Client: The site I'm interested in has a histidine on a strand, with a ring that can both pack and hydrogen-bond. It belongs to a RICIN domain-containing protein from Streptomyces, and my binder is a 90-residue minibinder.

Target: MSSTLTRLASGVAALTAAVTFPVVTASPAAAEDSVQLQTGPKKCLEIKDGSSEDNAPLQQNSCSGEDWQRFTFEKSASGYEIKTFAGKCLMLGGQGRREGSPIVQNPCDKPSFHKDFRLHAQGDLVAIALYGFFLQVKDYSTLNGAPVVLERPAIDGSVQIFKRVK

Starting binder: MEKIKVKSKVVYEGEKPAVAMAKLPDGRFILVWATLKDGKIVSAHADGVDPKNEKNLPKLKFQKLDGNNAEFLVKMDGKWKLVEVEIPLN

Predicted complex (target, then binder):
């Protein structure tokens, strides 16, 4: 009747195909390629409170090794996007291109031209620019919680240079 | 060609690059990255910054080092000018 030899019967369950290819989570790869951004007083840039929310601000804090103190630099068509631990992009907060504007995180796929940074870098040092202004800790503060803002180039402003630490 | 001498301020001095900021006579800034070896500058390059118009970023070409002075050709008002940037290392 059935002449078909049984095989090791392995192919029986291989149907709905589509085996779910694993969804790649960003967390392990982000950690390997990510860096801290250390400030002059040896503190770290972070997303405030480790928030995953839109518009959460970039600030300075004591280096803790937490994921919200780590950033990934990804080349874009016109510069670099800076990814946060939450899979979001740093971008200019508020309206317009002005001094004192805060830096915040928002989804990378939102239509926005305020997220393509220019890097001026050598080795592990970087100045991060947007529209010819630099990221800096507000008011040259050395304190935890000091916001990061966009400012004019400062001839005596060491707070515009960050060290990338793996 | 006459040199325009410009002072800079070292805004970061690590073990391997020093970073200095200089203001050009036309009011624009340049960021100078000086590579150090044994406390001496052994190479330098510079990036122009123009906060008002990225299309008009300073064009500049490294020429040579003379001790702690880095010389660049910088285009200002349509002309190439020789600029010597003093990098005051300690």
């Amino acid at each position: 009747m059935s002449s078909t030899l049984t095989r090791l019967a392995s192919g029986v369950a291989a149907l709905t195909a589509a085996v779910t290819f694993p969804v790649v989570t960003a967390s392990p790869a982000a950690a390997e390629d990510s860096v801290q951004l250390q400030t002059g007083p040896k503190k770290c840039l972070e997303i405030k409170d480790g928030s995953s929310e839109d518009n959460a601000p970039l600030q300075q804090n004591s280096c803790s090794g937490e994921d919200w103190q780590r950033f990934t630099f990804e080349k874009s068509a016109s510069g670099y996007e800076i990814k946060t631990f939450a899979g979001k992009c740093l971008m200019l907060g508020g309206q317009g291109r002005r001094e004192g504007s805060p830096i915040v995180q928002n989804p990378c796929d939102k239509p926005s031209f305020h997220k393509d940074f220019r890097l001026h870098a050598q080795g592990d040092l970087v100045a991060i620019a947007l529209y010819g202004f630099f990221l800096q800790v507000k008011d040259y503060s050395t304190l935890n919680g000091a916001p990061v803002v966009l400012e004019r180039p400062a001839i005596d402003g060491s707070v515009q240079i960050f060290k990338r630490v793996k | 060609m006459e040199k325009i001498k410009v002072k800079s301020k070292v805004v970061y001095e690590g073990e391997k690059p020093a970073v200095a900021m200089a203001k050009l006579p036309d009011g624009r800034f340049i960021l100078v990255w000086a590579t150090l070896k044994d406390g001496k500058i052994v190479s330098a390059h510079a990036d122009g910054v123009d906060p008002k118009n990225e299309k008009n970023l300073p064009k500049l070409k490294f020429q040579k080092l003379d001790g702690n002075n880095a010389e660049f050709l910088v285009k200002m008002d349509g002309k190439w000018k020789l600029v010597e940037v003093e990098i005051p290392l300690n």

Consultant: That histidine is the target's H120. Every structure and binding verdict here comes from computation rather than measurement.

Client: Take P17R, on the binder's third strand. Is it likely to gain or lose affinity?

Consultant: The starting design has no reliable pose, so P17 has no contacts to assign. The candidate is predicted to gain affinity and becomes the best design so far. R17 lies against the target's Q122 and L125, probably reaching farther than proline can.

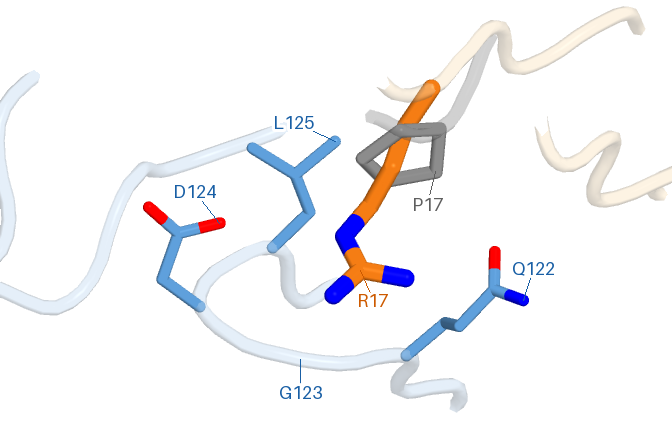
P17R near target Q122, G123, D124 and L125, with the old side chain gray, the new one orange and target residues blue. Only one of the repeated predictions is pictured each time, with dashes for its possible hydrogen bonds; the text goes by what most predictions agree on, which may be fewer bonds.

Client: Do K9E and W33Y together weaken or strengthen the association?

Consultant: Binder K9 rests on target I155, while W33 covers H120, A121, Q122, L125 and V126. The pair is predicted to weaken it greatly, leaving no dependable pose. A smaller ring may cover that patch poorly, but the charge reversal could also be responsible.

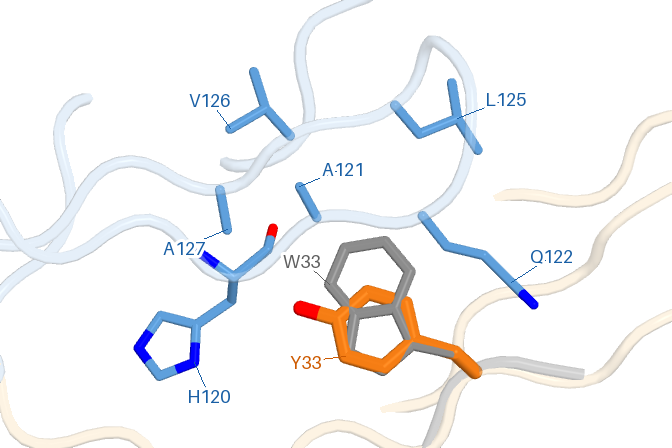
W33Y overlaid on the earlier pose, beside target H120, Q122 and L125.

Client: Would L31Q with P51R be an upgrade?

Consultant: Binder L31 contacts target H120 and F134, and the loop residue P51 contacts F133 and P153. The prediction is a large downgrade, with no settled pose. Both mutations put polar groups against largely nonpolar surface, so either could be at fault.

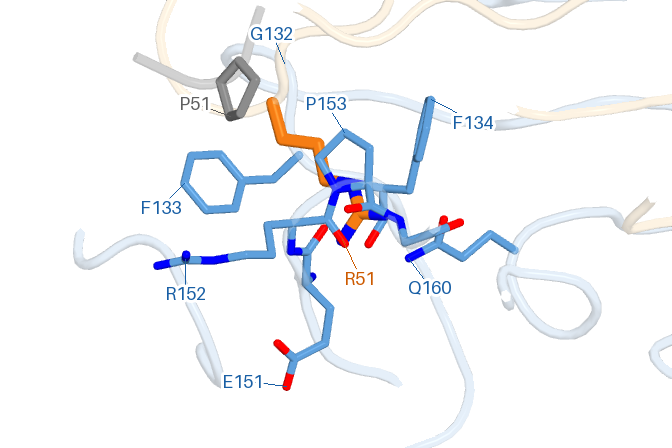
P51R overlaid on the earlier pose, near target F133, R152 and P153.

Client: Suppose L31M and D47E were introduced. What would happen to binding?

Consultant: L31 and D47, on neighboring binder strands, both touch target H120. Little change is predicted, so the pair isn't kept. M31 meets A127 and F134, and E47 hydrogen-bonds to H120, while a few contacts elsewhere disappear. Preserving a hydrophobe and an acid probably explains the tolerance.

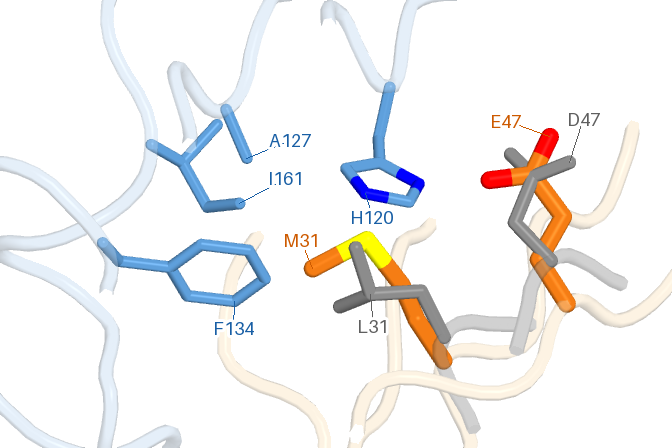
L31M and D47E with target H120, A127, F134 and I161.

Client: Is P51I likely to raise or lower affinity?

Consultant: It replaces the proline against target F133 and P153, and predicted affinity falls. The pose becomes uncertain, so contacts can't explain why. Proline's rigidity may help the loop in this setting.

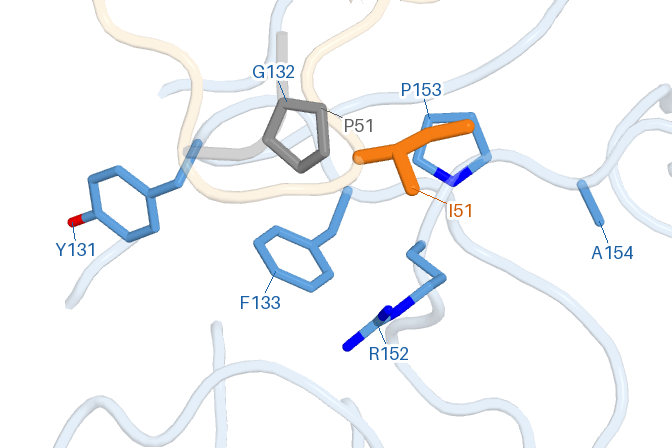
P51I overlaid on the earlier pose, near target F133, R152 and P153.

Client: Does V49A strengthen or weaken the association?

Consultant: V49, on the binder's fifth strand, sits against target G132, F134 and P153. The modelled association is much weaker, without a trustworthy pose. Alanine probably leaves that hydrophobic space underfilled.

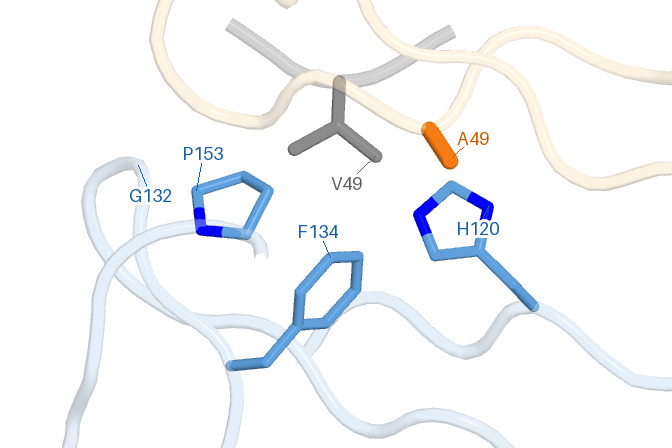
V49A with target H120, G132, F134 and P153.

Client: Would swapping in D50L be an upgrade?

Consultant: Binder D50 only grazes target Y131 and G132. This is a predicted downgrade. L50 merely brushes G132 and P153, while binder L31, V49 and P51 lose contacts with F134, G132 and F133, respectively. The leucine seems to disturb its neighbors while adding little.

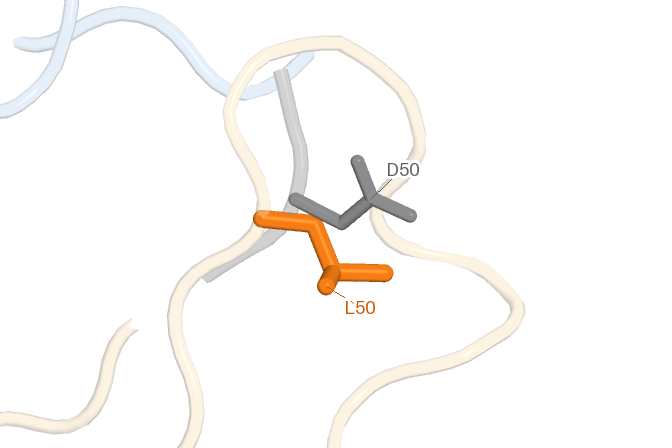
D50L, with no target residue close enough to draw.

Client: What would D47Q do to binding?

Consultant: D47 leans on target H120. Binding is expected to weaken, and no clear pose emerges. Glutamate was tolerated here alongside L31M and is about glutamine's size, which suggests the negative charge matters.

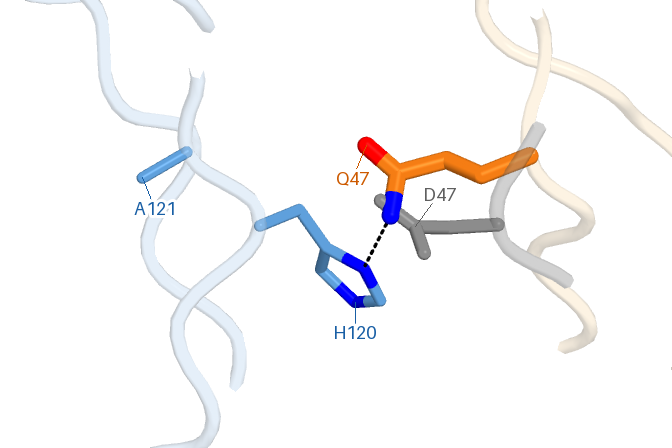
D47Q beside target H120 and A121.

Client: Is V19I likely to gain or lose affinity?

Consultant: V19, on the binder's third strand, just reaches target L125 and I161. The candidate is predicted to lose affinity. I19 packs against both, but binder R17 loses L125, F29 loses I155 and W33 loses V126, although V49 gains H120. The extra bulk may displace more useful contacts.

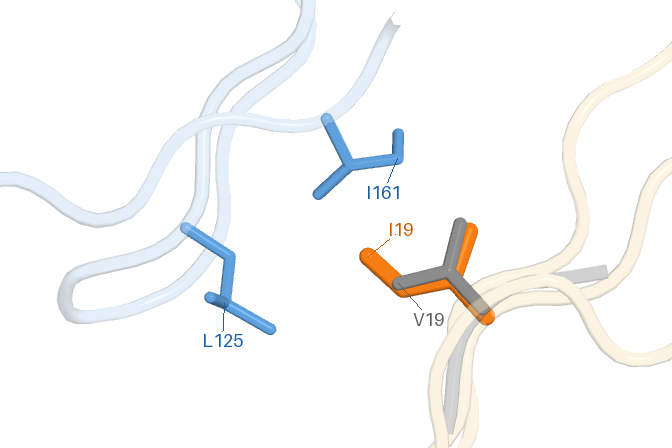
V19I with target L125 and I161.

Client: Do P51I and E54N together weaken or strengthen the association?

Consultant: Binder P51 touches target F133 and P153, and E54 lies on Y131. The computed association is much stronger, making this the best design so far, with R17 retained. I51 contacts F133, R152 and P153, while N54 skims Y131 and G132. Binder N56 now meets R118 and hydrogen-bonds to H120, M21 trades P153 for G157, and L31 leaves H120.

Since P51I alone did worse, the gain needs E54N, perhaps because it lets this region settle differently. Whether E54N would suffice alone is unknown.

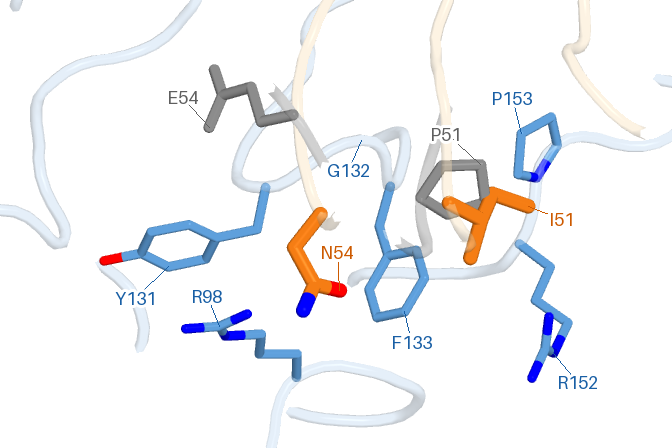
P51I and E54N near target Y131, G132, F133, R152 and P153.

Client: Would H45F be an upgrade?

Consultant: H45, on the binder's fifth strand, rests against target Q122. Yes, it is a predicted upgrade, and it joins the best design so far. F45 has the same partner, so the gain may come from a larger, less polar ring covering the glutamine better.

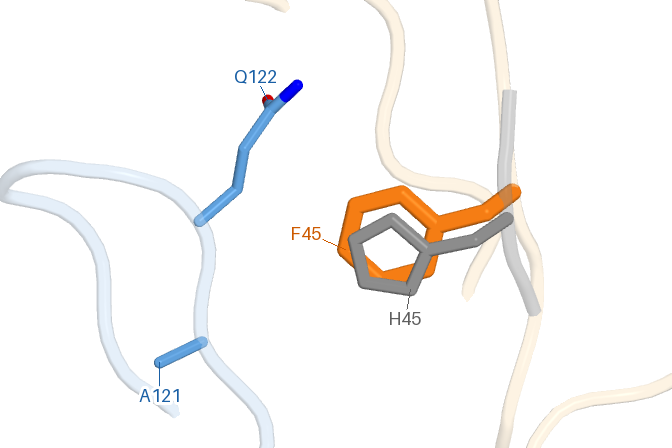
H45F beside target A121 and Q122.

Client: Suppose G48V were introduced. What then?

Consultant: Binder G48 makes only glancing contact with target H120. Predicted binding weakens sharply. V48 finds no stable partner, and contacts shift elsewhere: binder V11 trades D156 and S158 for I161, and M21 trades G157 for F134. The added side chain may alter how the sheet sits, which a new hydrogen bond from R17 to Q122's backbone doesn't offset.

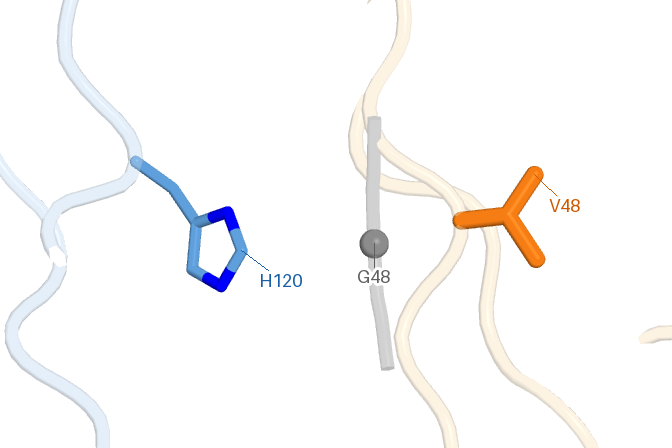
G48V near target H120.

Client: Are Y12H and L31H together likely to gain or lose affinity?

Consultant: Binder Y12 contacts target L125, and L31 contacts F134. A large loss is predicted. H12 keeps L125, and H31 touches F134 and I161 and hydrogen-bonds to H120. However, binder M21 loses G157 and I161, and I51 loses F133. Histidine may be too polar for either spot.

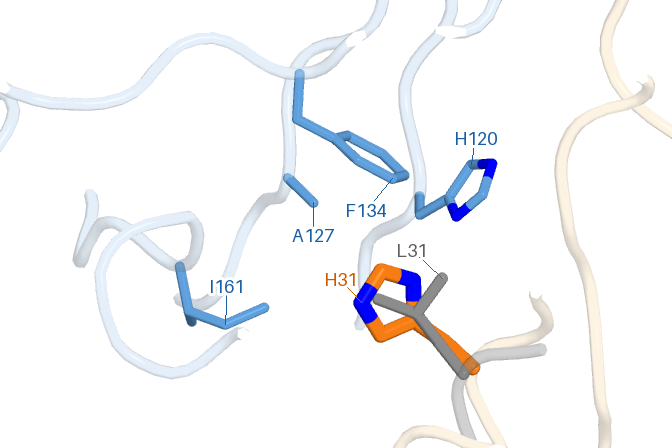
L31H with target H120, A127, F134 and I161.

Client: Do F29Y and D47A strengthen or weaken the association?

Consultant: Binder F29 lies across target P153, A154 and I155, and D47 now hydrogen-bonds to H120. The pair weakens it greatly in the prediction, and the pose is unresolved. Losing the acid fits the D47Q result, though tyrosine's hydroxyl may also be unwelcome on that nonpolar loop.

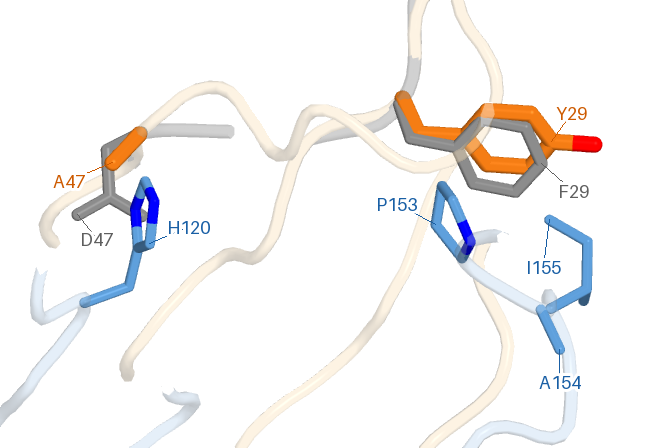
F29Y and D47A overlaid on the earlier pose, with target H120, P153, A154 and I155.

Client: Would R28Q be an upgrade?

Consultant: R28, on the binder's fourth strand, has no lasting target contact. The prediction says no, a downgrade. Q28 has none either, yet binder N56 loses its packing and hydrogen bond with H120. The effect looks indirect, and the contacts don't reveal its route.

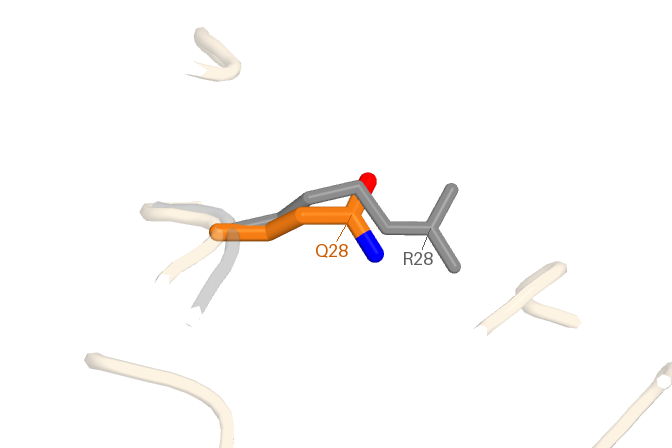
R28Q, with no target residue near enough to show.

Client: What would happen with Y12M?

Consultant: Y12, on the binder's second strand, leans against target L125. Binding is expected to weaken substantially. M12 reaches L125 and I161, and V19 gains L125, but R17 loses L125 and picks up G123. Tyrosine's broad ring may organize this corner better than a flexible chain does.

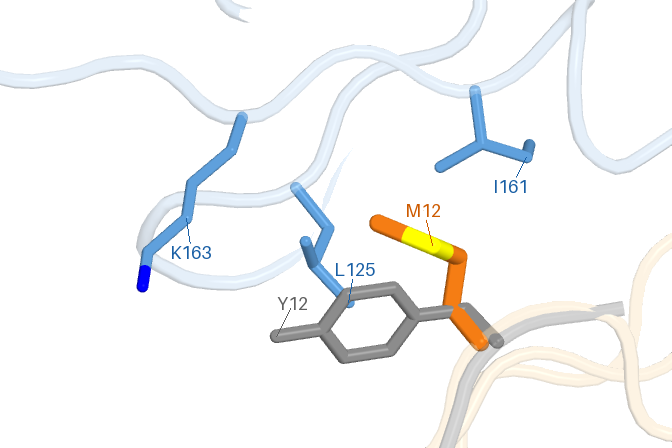
Y12M with target L125, I161 and K163.

Client: Is R17Y with L31H likely to raise or lower affinity?

Consultant: Binder R17 contacts target Q122 and L125 and forms a salt bridge with D124, while L31 touches F134. Predicted affinity drops steeply. Y17 meets Q122, G123 and L125 but cannot make the salt bridge. H31 keeps F134, and M21 again loses G157 and I161. Both candidates with L31H fare badly, so the lost bridge can't take all the blame.

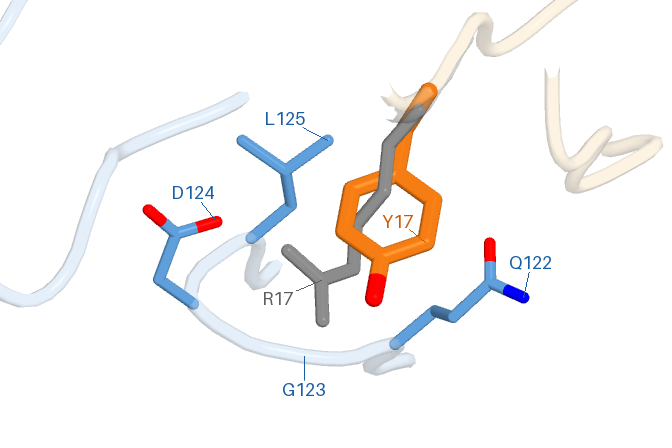
R17Y beside target Q122, G123, D124 and L125.

Client: Does F45S weaken or strengthen the association?

Consultant: Binder F45 covers target Q122. The modelled association weakens greatly, and S45 holds no consistent contact. Histidine and phenylalanine both reach Q122, so serine is probably too short.

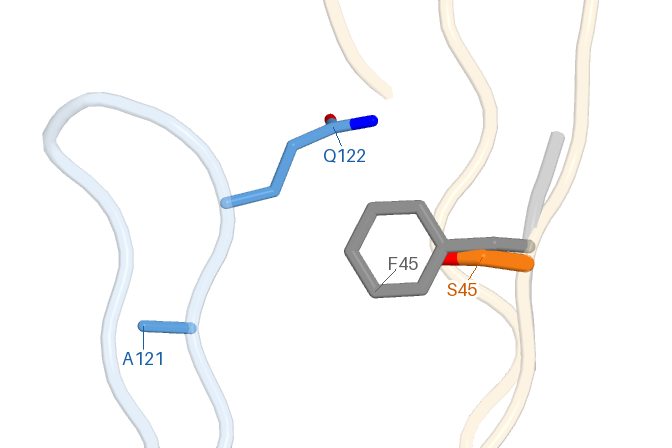
F45S near target A121 and Q122.

Client: Which design comes out best overall?

Consultant: The one carrying P17R, H45F, P51I and E54N. It is predicted to bind far better than the start, with a confidently modelled interface.

Final binder: MEKIKVKSKVVYEGEKRAVAMAKLPDGRFILVWATLKDGKIVSAFADGVDIKNNKNLPKLKFQKLDGNNAEFLVKMDGKWKLVEVEIPLN

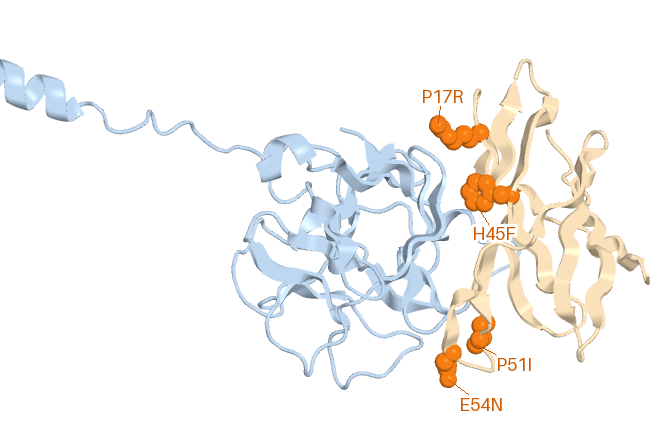
The final complex, with the target pale blue, the binder pale orange and side chains that differ from the start as orange spheres.

Client: So what does this target want from a binder?

Consultant: The predictions favor broad packing with a few well-placed polar groups. Along the target's H120 to V126 stretch, they favor large rings at binder positions 12, 33 and 45, and arginine at 17 to pair with D124. Target H120 suits an acid at 47 and takes a hydrogen bond from N56, while binder T35 hydrogen-bonds to Q122.

Against target F133, F134 and the P153 to I161 region, they favor nonpolar side chains at binder 21, 29, 31 and 49, with I51 accompanied by N54. Binder K9 and V11 pack along that region's edge. The preferences at 9, 29, 31 and 33 are less certain, since those positions change only in paired mutations.

The predictions argue against shrinking 45 or 49, neutralizing 47, putting polar groups at 31, or adding bulk at 19 or 48. They also favor keeping R28 and D50, despite how little either touches the target.